Client: The site on ENY2, a transcription and mRNA export factor, is a stretch of greasy helical surface bordered by charged side chains. How does a binder cover the one while accommodating the other?

The target sequence is MDPNWKAKDVQMRAVINQKLIETGEKERLKELLRNRLIECGWRDQLKAHCKDVVRKKGLDQVTVDDLVAELTPKGRELVPDDVKKELLQRIKAFLAQQASV

The starting design, a 94-residue minibinder, is GVDIQDLLDDGYDALLELAPFLVLVEDPETEEKIADLIGEFLEVIVALVFQALVKDGKITRKKFKKKLKKALKKYGKKIKKEVKKEKKKAKKKQ

Folding the sequences together gives this model.
């Protein structure tokens, strides 16, 4: 085992993160997710569910942890499969490009 | 070795644990801060998947999920702090 592999590991991750920024892929992935989630109604539907959870538990009784626990499974259900596939395919393509260079 | 699809699915699941925080806030400035933190976590996911692929067979899916979970906790803490800050401010205005 290379004795400085931890330093190389950290450096490799930093290089990939920098390439995501330099190529604009970070911003494109953020915009893809945000725009597609708004277009499909995910944000509005999840906000409505959030308000329902607060109403049922009472504003003074509900915690952020309670909301996350209620919203996480619902949020997963509301993401269309084509949004998931598009996001993951772009990441996969980016990674393939970095491996070939 | 590990399957790239499994690693990407693990990363996607972790990303979606943070995404609901975007709807817990009403202040656009806070929402943008949360979106930026989610974007940073996405960078970490991509880097971790790449690292696992380059190390072919030396990084197990279990080790990948452990690193992913550690990063998820870090960004979750940062995001929860932003949500709590906004909620405290909103409660005072009532």
């Amino acid at each position: 085992m290379d004795p400085n592999w931890k330093a190389k590991d950290v450096q490799m991750r930093a290089v990939i993160n920098q390439k995501l920024i330099e190529t604009g892929e970070k911003e494109r992935l953020k915009e893809l997710l945000r725009n597609r989630l708004i277009e499909c109604g995910w944000r509005d539907q999840l906000k409505a569910h959030c308000k329902d959870v607060v109403r049922k538990k009472g504003l003074d009784q509900v915690t952020v942890d309670d909301l996350v626990a209620e919203l996480t499974p619902k949020g997963r259900e509301l993401v269309p499969d084509d949004v998931k596939k598009e996001l993951l395919q772009r990441i996969k393509a980016f990674l393939a490009q970095q491996a070939s260079v | 070795g590990v399957d790239i699809q499994d690693l990407l699915d693990d990363g996607y699941d972790a990303l979606l644990e943070l995404a609901p925080f975007l709807v817990l806030v009403e202040d656009p400035e806070t929402e943008e801060k949360i979106a930026d933190l989610i974007g940073e976590f996405l960078e970490v996911i991509v880097a971790l998947v790449f690292q696992a692929l380059v190390k072919d067979g030396k990084i197990t899916r279990k080790k990948f999920k452990k690193k992913l979970k550690k990063a998820l906790k870090k960004y979750g803490k940062k995001i929860k702090k932003e949500v709590k800050k906004e909620k405290k401010k909103a409660k005072k205005k009532q």

Consultant: It lays two helices across the site, with a third at the edge. All structures and changes in binding here are computed, with no laboratory measurement behind them.

Client: What does V46L do in the binder's second helix?

Consultant: It is expected to give a weaker binder, so we keep the starting sequence as the working design. Valine nestles among the target's L20, I91, F94 and L95, whereas the leucine design has no reliable docked structure. The pocket may lack room for a longer side chain.

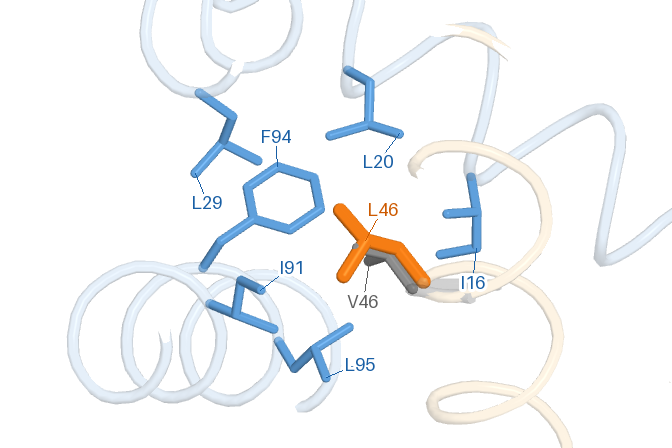
V46L near target L20, I91, F94 and L95, with the old side chain gray, the new one orange and the target's residues blue. Here and below, any dashes link polar atoms that lie close in one sampled model; the text follows the consensus of the predictions, so the two can differ.

Client: And Y12E+Q51R?

Consultant: This is expected to be a weaker binder, and is set aside. Binder Y12 lies against target K84, L87 and L88, while Q51 hydrogen-bonds to target D9 beside M12 and R13. The new complex is too uncertain to read. Charge beside the leucines, or arginine near R13, could be responsible.

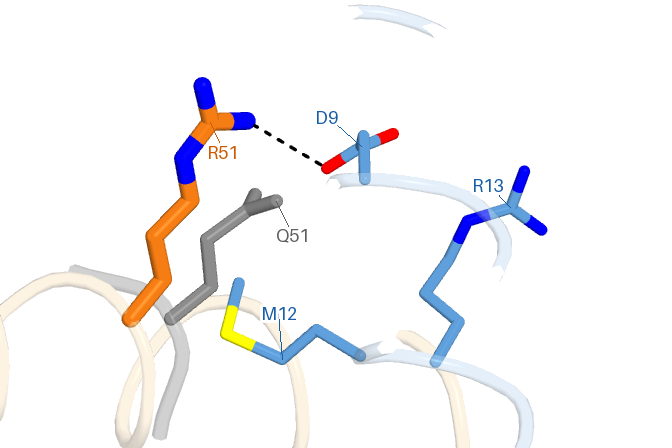
Q51R beside target D9, M12 and R13.

Client: How about L8I+E17K, both in the first helix?

Consultant: A much weaker binder is expected, with no dependable pose, so neither edit stays. Binder L8 rests on target L88, I91 and K92, and E17 only grazes V68, T72 and R76. Isoleucine branches closer to the backbone and may fit differently, while lysine could repel R76.

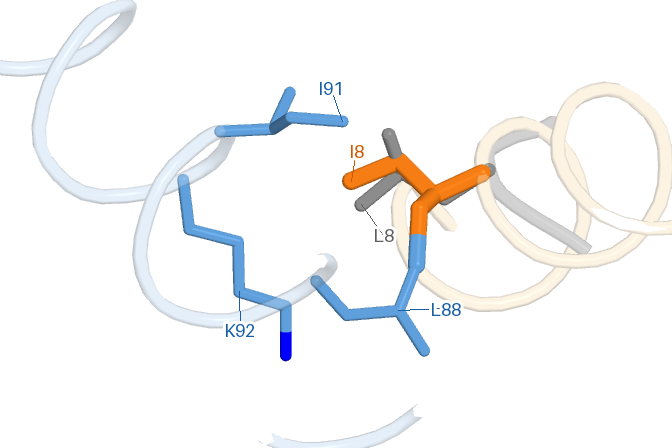
L8I beside target L88, I91 and K92.

Client: What about Y12F+F50Y?

Consultant: That is expected to be a much stronger binder, and it becomes the working design. Binder F12 keeps the tyrosine's neighbors and adds target V79, while Y50 still touches target M12, I16, L95 and Q98. A few packing contacts elsewhere disappear. Shedding a hydroxyl may suit the greasy patch at position 12, and gaining one may suit the polar edge near Q98, but their contributions cannot be separated.

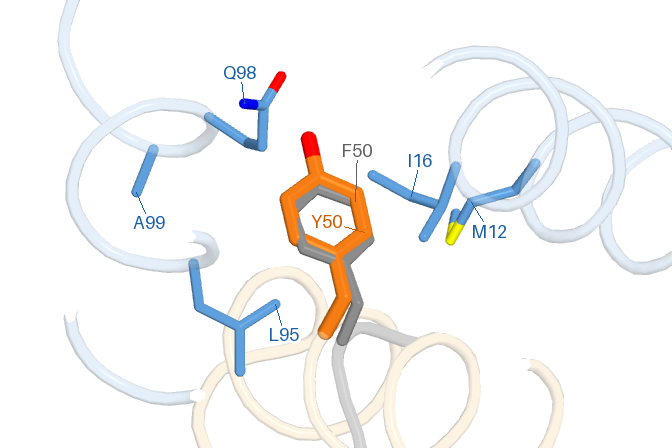
F50Y among target M12, I16, L95 and Q98.

Client: Where does E17Q take us?

Consultant: To a design expected to bind much more weakly, so glutamate stays. In the working design, E17 now forms a salt bridge with target R76. Glutamine merely brushes target V68 and T72, and binder D13 loses its backbone hydrogen bond to R76. With the side chain's size nearly unchanged, the charge probably matters.

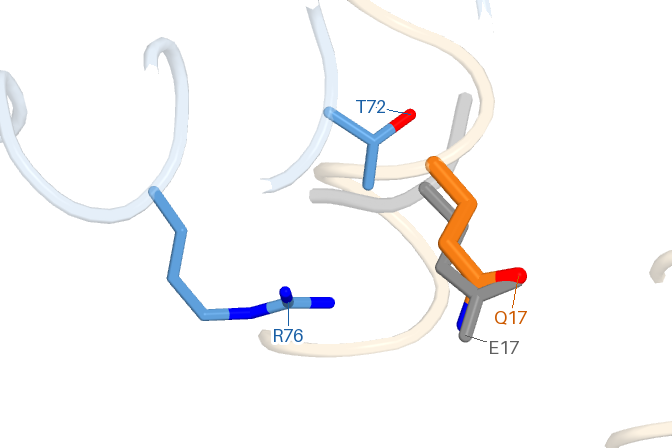
E17Q near target T72 and R76.

Client: And D9Q+F12R?

Consultant: We drop both, because the design is expected to be a far weaker binder. No trustworthy pose emerges. The edits remove binder D9's salt bridge to target K84 and the ring that covers V79, K84, L87 and L88. Trading a nearby negative charge for a positive one plausibly sits badly with that lysine.

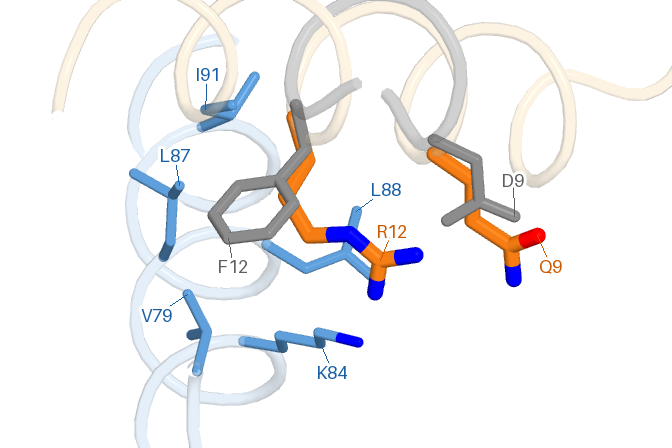
F12R and D9Q near target V79, K84, L87 and L88.

Client: What happens with F21M?

Consultant: Weaker binding is expected, so phenylalanine remains. Both side chains touch target V68, and binder P20 even gains contact with target W42. The contacts don't explain the loss, though a rigid ring may cover V68 better than a flexible chain.

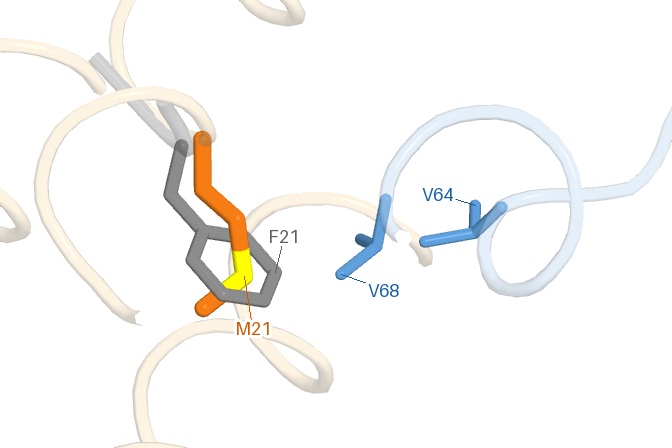
F21M beside target V64 and V68.

Client: How does L8M+G39D fare?

Consultant: It is expected to be a much weaker binder and is discarded. Methionine keeps target L88 and I91 but loses K92, as does binder Q5, which had hydrogen-bonded to it. Binder D39 reaches target K30 and pairs with R34, while binder D36 switches its salt bridge from K30 to R34. Either rearrangement could be costly.

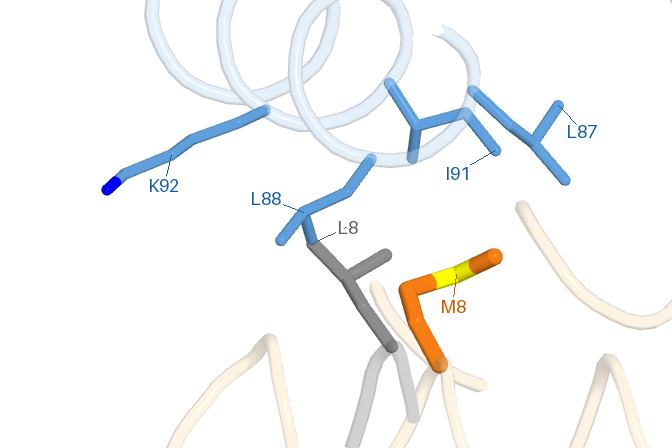
L8M beside target L88, I91 and K92.

Client: What of L15F+D36E?

Consultant: Binding is expected to be far weaker, leaving the working design unchanged. Binder F15 adds target L37 to the existing L33 contact, and E36 pairs with target K26 as well as K30. Yet binder L42 loses target L29. The larger side chains may nudge the helices out of their fit.

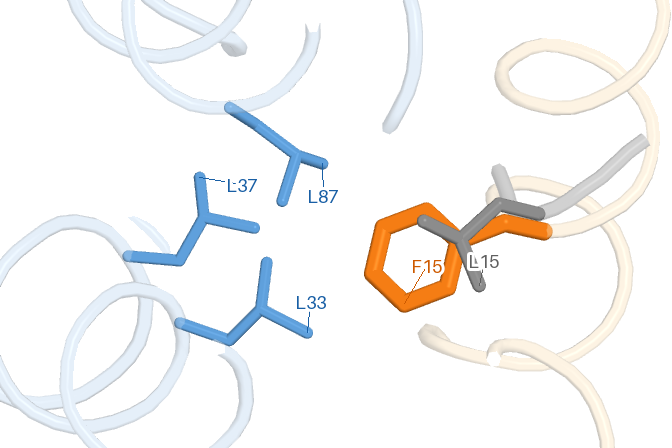
L15F near target L33 and L37.

Client: Position 20 is a proline within a helix. What does P20E do?

Consultant: It gives what is expected to be a weaker binder, so proline stays. Proline touches target L46, whereas glutamate meets W42 and L71 and hydrogen-bonds to T72. Meanwhile binder D13 loses both its links to target R76, and A19 leaves W42. Proline may shape the helix to suit this surface, and a charge here may be partly buried.

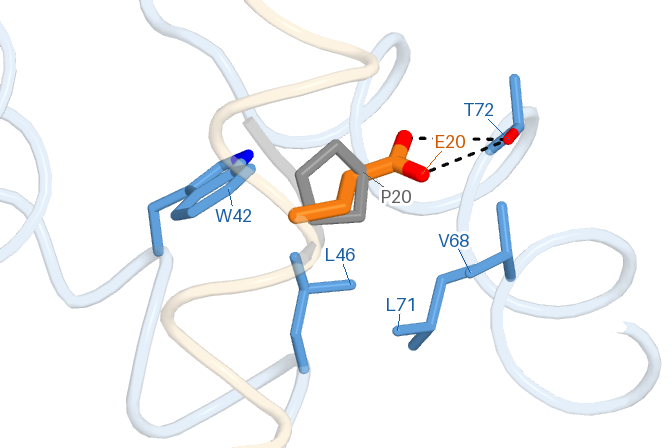
P20E among target W42, L46, L71 and T72.

Client: And L8V+E40R?

Consultant: This design is expected to be a much weaker binder, and we leave it behind. Valine loses target K92, and binder Q5's hydrogen bond goes too. Binder F12 and V46 lose target L88 and L95, respectively. Position 40 goes from skimming target K26 to having no stable contact. That suggests looser packing around position 8, although the arginine could contribute.

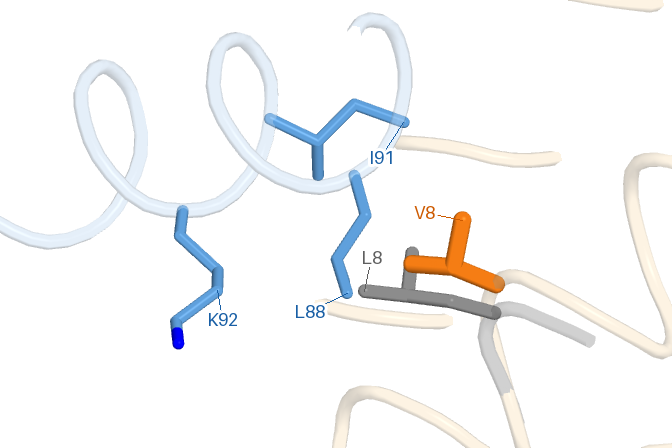
L8V beside target L88, I91 and K92.

Client: What comes of L42Y+K55S?

Consultant: A far weaker binder is expected, so neither is kept. Tyrosine extends beyond target L29 to E25, L87 and I91, possibly crowding the core. Serine gives up binder K55's salt bridge to target D9, and binder D13's bridge to target R76 also disappears.

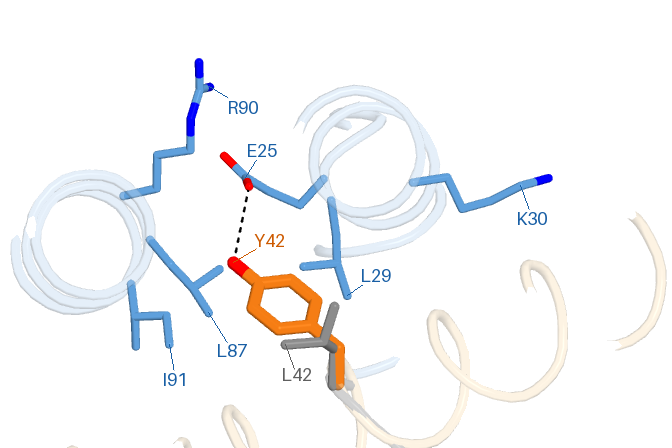
L42Y among target E25, L29, L87 and I91.

Client: How about E31R+G39E?

Consultant: It too is expected to be a much weaker binder, and is dropped. Binder position 31, previously just grazing target R34, now puts a positive charge near target R43, and binder V23 loses its contact with that residue. Binder E39 pairs with target R34, much as D39 does. Repulsion is a plausible cause, but so is crowding where glycine leaves space.

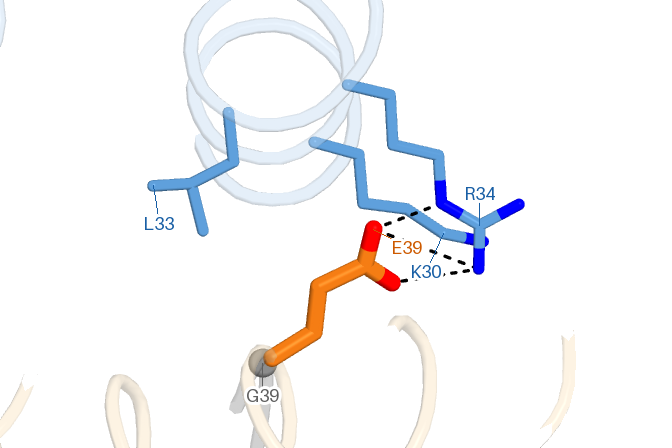
G39E near target K30, L33 and R34.

Client: And L24D+V46G?

Consultant: Much weaker binding is expected, with no credible docked arrangement, so both original residues stay. Binder L24 covers target L67 and L71, and V46 fills the pocket by L20, I91, F94 and L95. Aspartate would bring charge to a greasy surface, while glycine would leave a cavity and could loosen the helix.

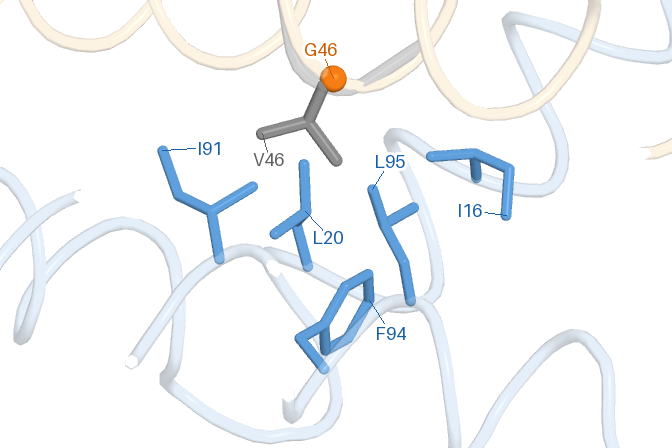
V46G, laid onto the earlier design's pose, near target L20, I91, F94 and L95.

Client: What does V54K do?

Consultant: It is expected to make a stronger binder, and it joins the working design. Lysine touches target M12 just as valine does, so the contacts offer no clear reason. Its hydrocarbon stem may preserve the packing while its charged tip stays in water.

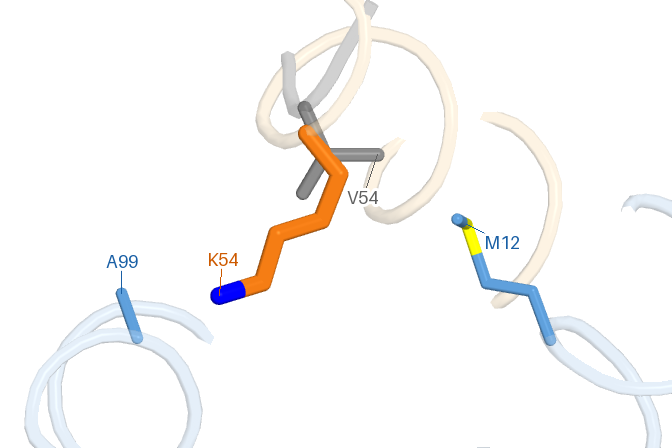
V54K near target M12 and A99.

Client: And E43Q?

Consultant: This is expected to be a stronger binder, so the edit is carried forward. Glutamine gives up the salt bridge to target K26, still lies against L20 and K26, and hydrogen-bonds to the backbone of target N17. An amide can donate a hydrogen bond where a carboxylate cannot, and is probably easier to bury beside leucine.

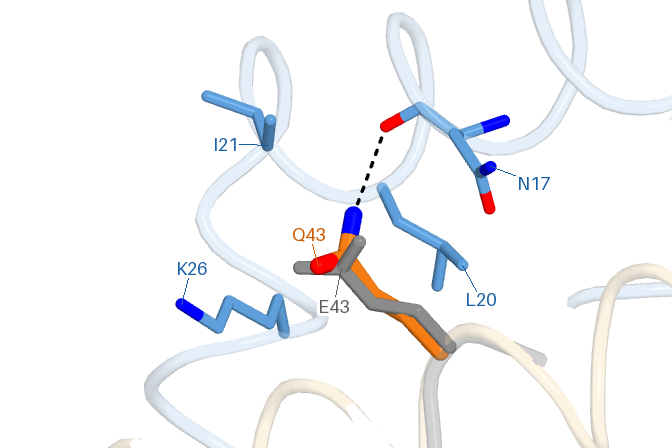
E43Q among target N17, L20 and K26.

Client: Which design comes out best overall?

Consultant: The one carrying Y12F+E43Q+F50Y+V54K, which is expected to be a much stronger binder than the start and has a confidently predicted interface.

Its sequence is GVDIQDLLDDGFDALLELAPFLVLVEDPETEEKIADLIGEFLQVIVALVYQALKKDGKITRKKFKKKLKKALKKYGKKIKKEVKKEKKKAKKKQ

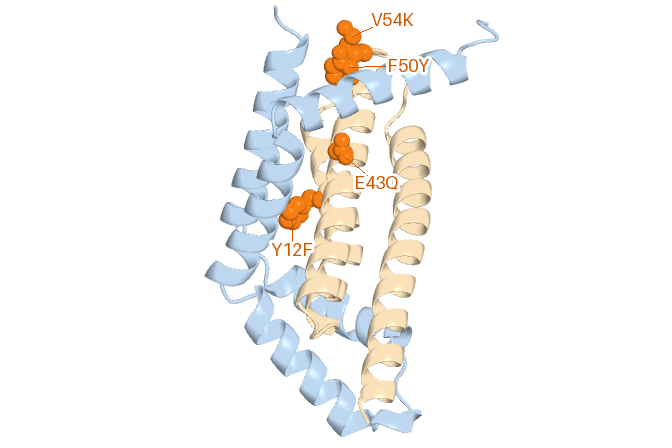
The final complex, with the target pale blue, the binder pale orange and side chains that differ from the start as orange spheres.

Client: So what does this target want from a binder?

Consultant: The predictions favor a closely fitted hydrophobic core. On the binder, that means L8 and F12 against the target's L88 region, compact V46 in the pocket by F94, P20, F21 and L24 along target L46, V68 and L71, and Y50 over target M12 and L95. Several of these preferences come only from paired edits, so they remain tentative.

Around that core, they favor acidic binder residues at 9, 13 and 17 facing target K84 and R76, a neutral amide at 43, and lysine at 54, with K55 retained opposite target D9. They disfavor charge on the greasy patches, resizing V46, and designs with bulkier residues at 15, 39 or 42. Extra contacts or salt bridges alone do not ensure stronger predicted binding, especially when they disturb the fit elsewhere.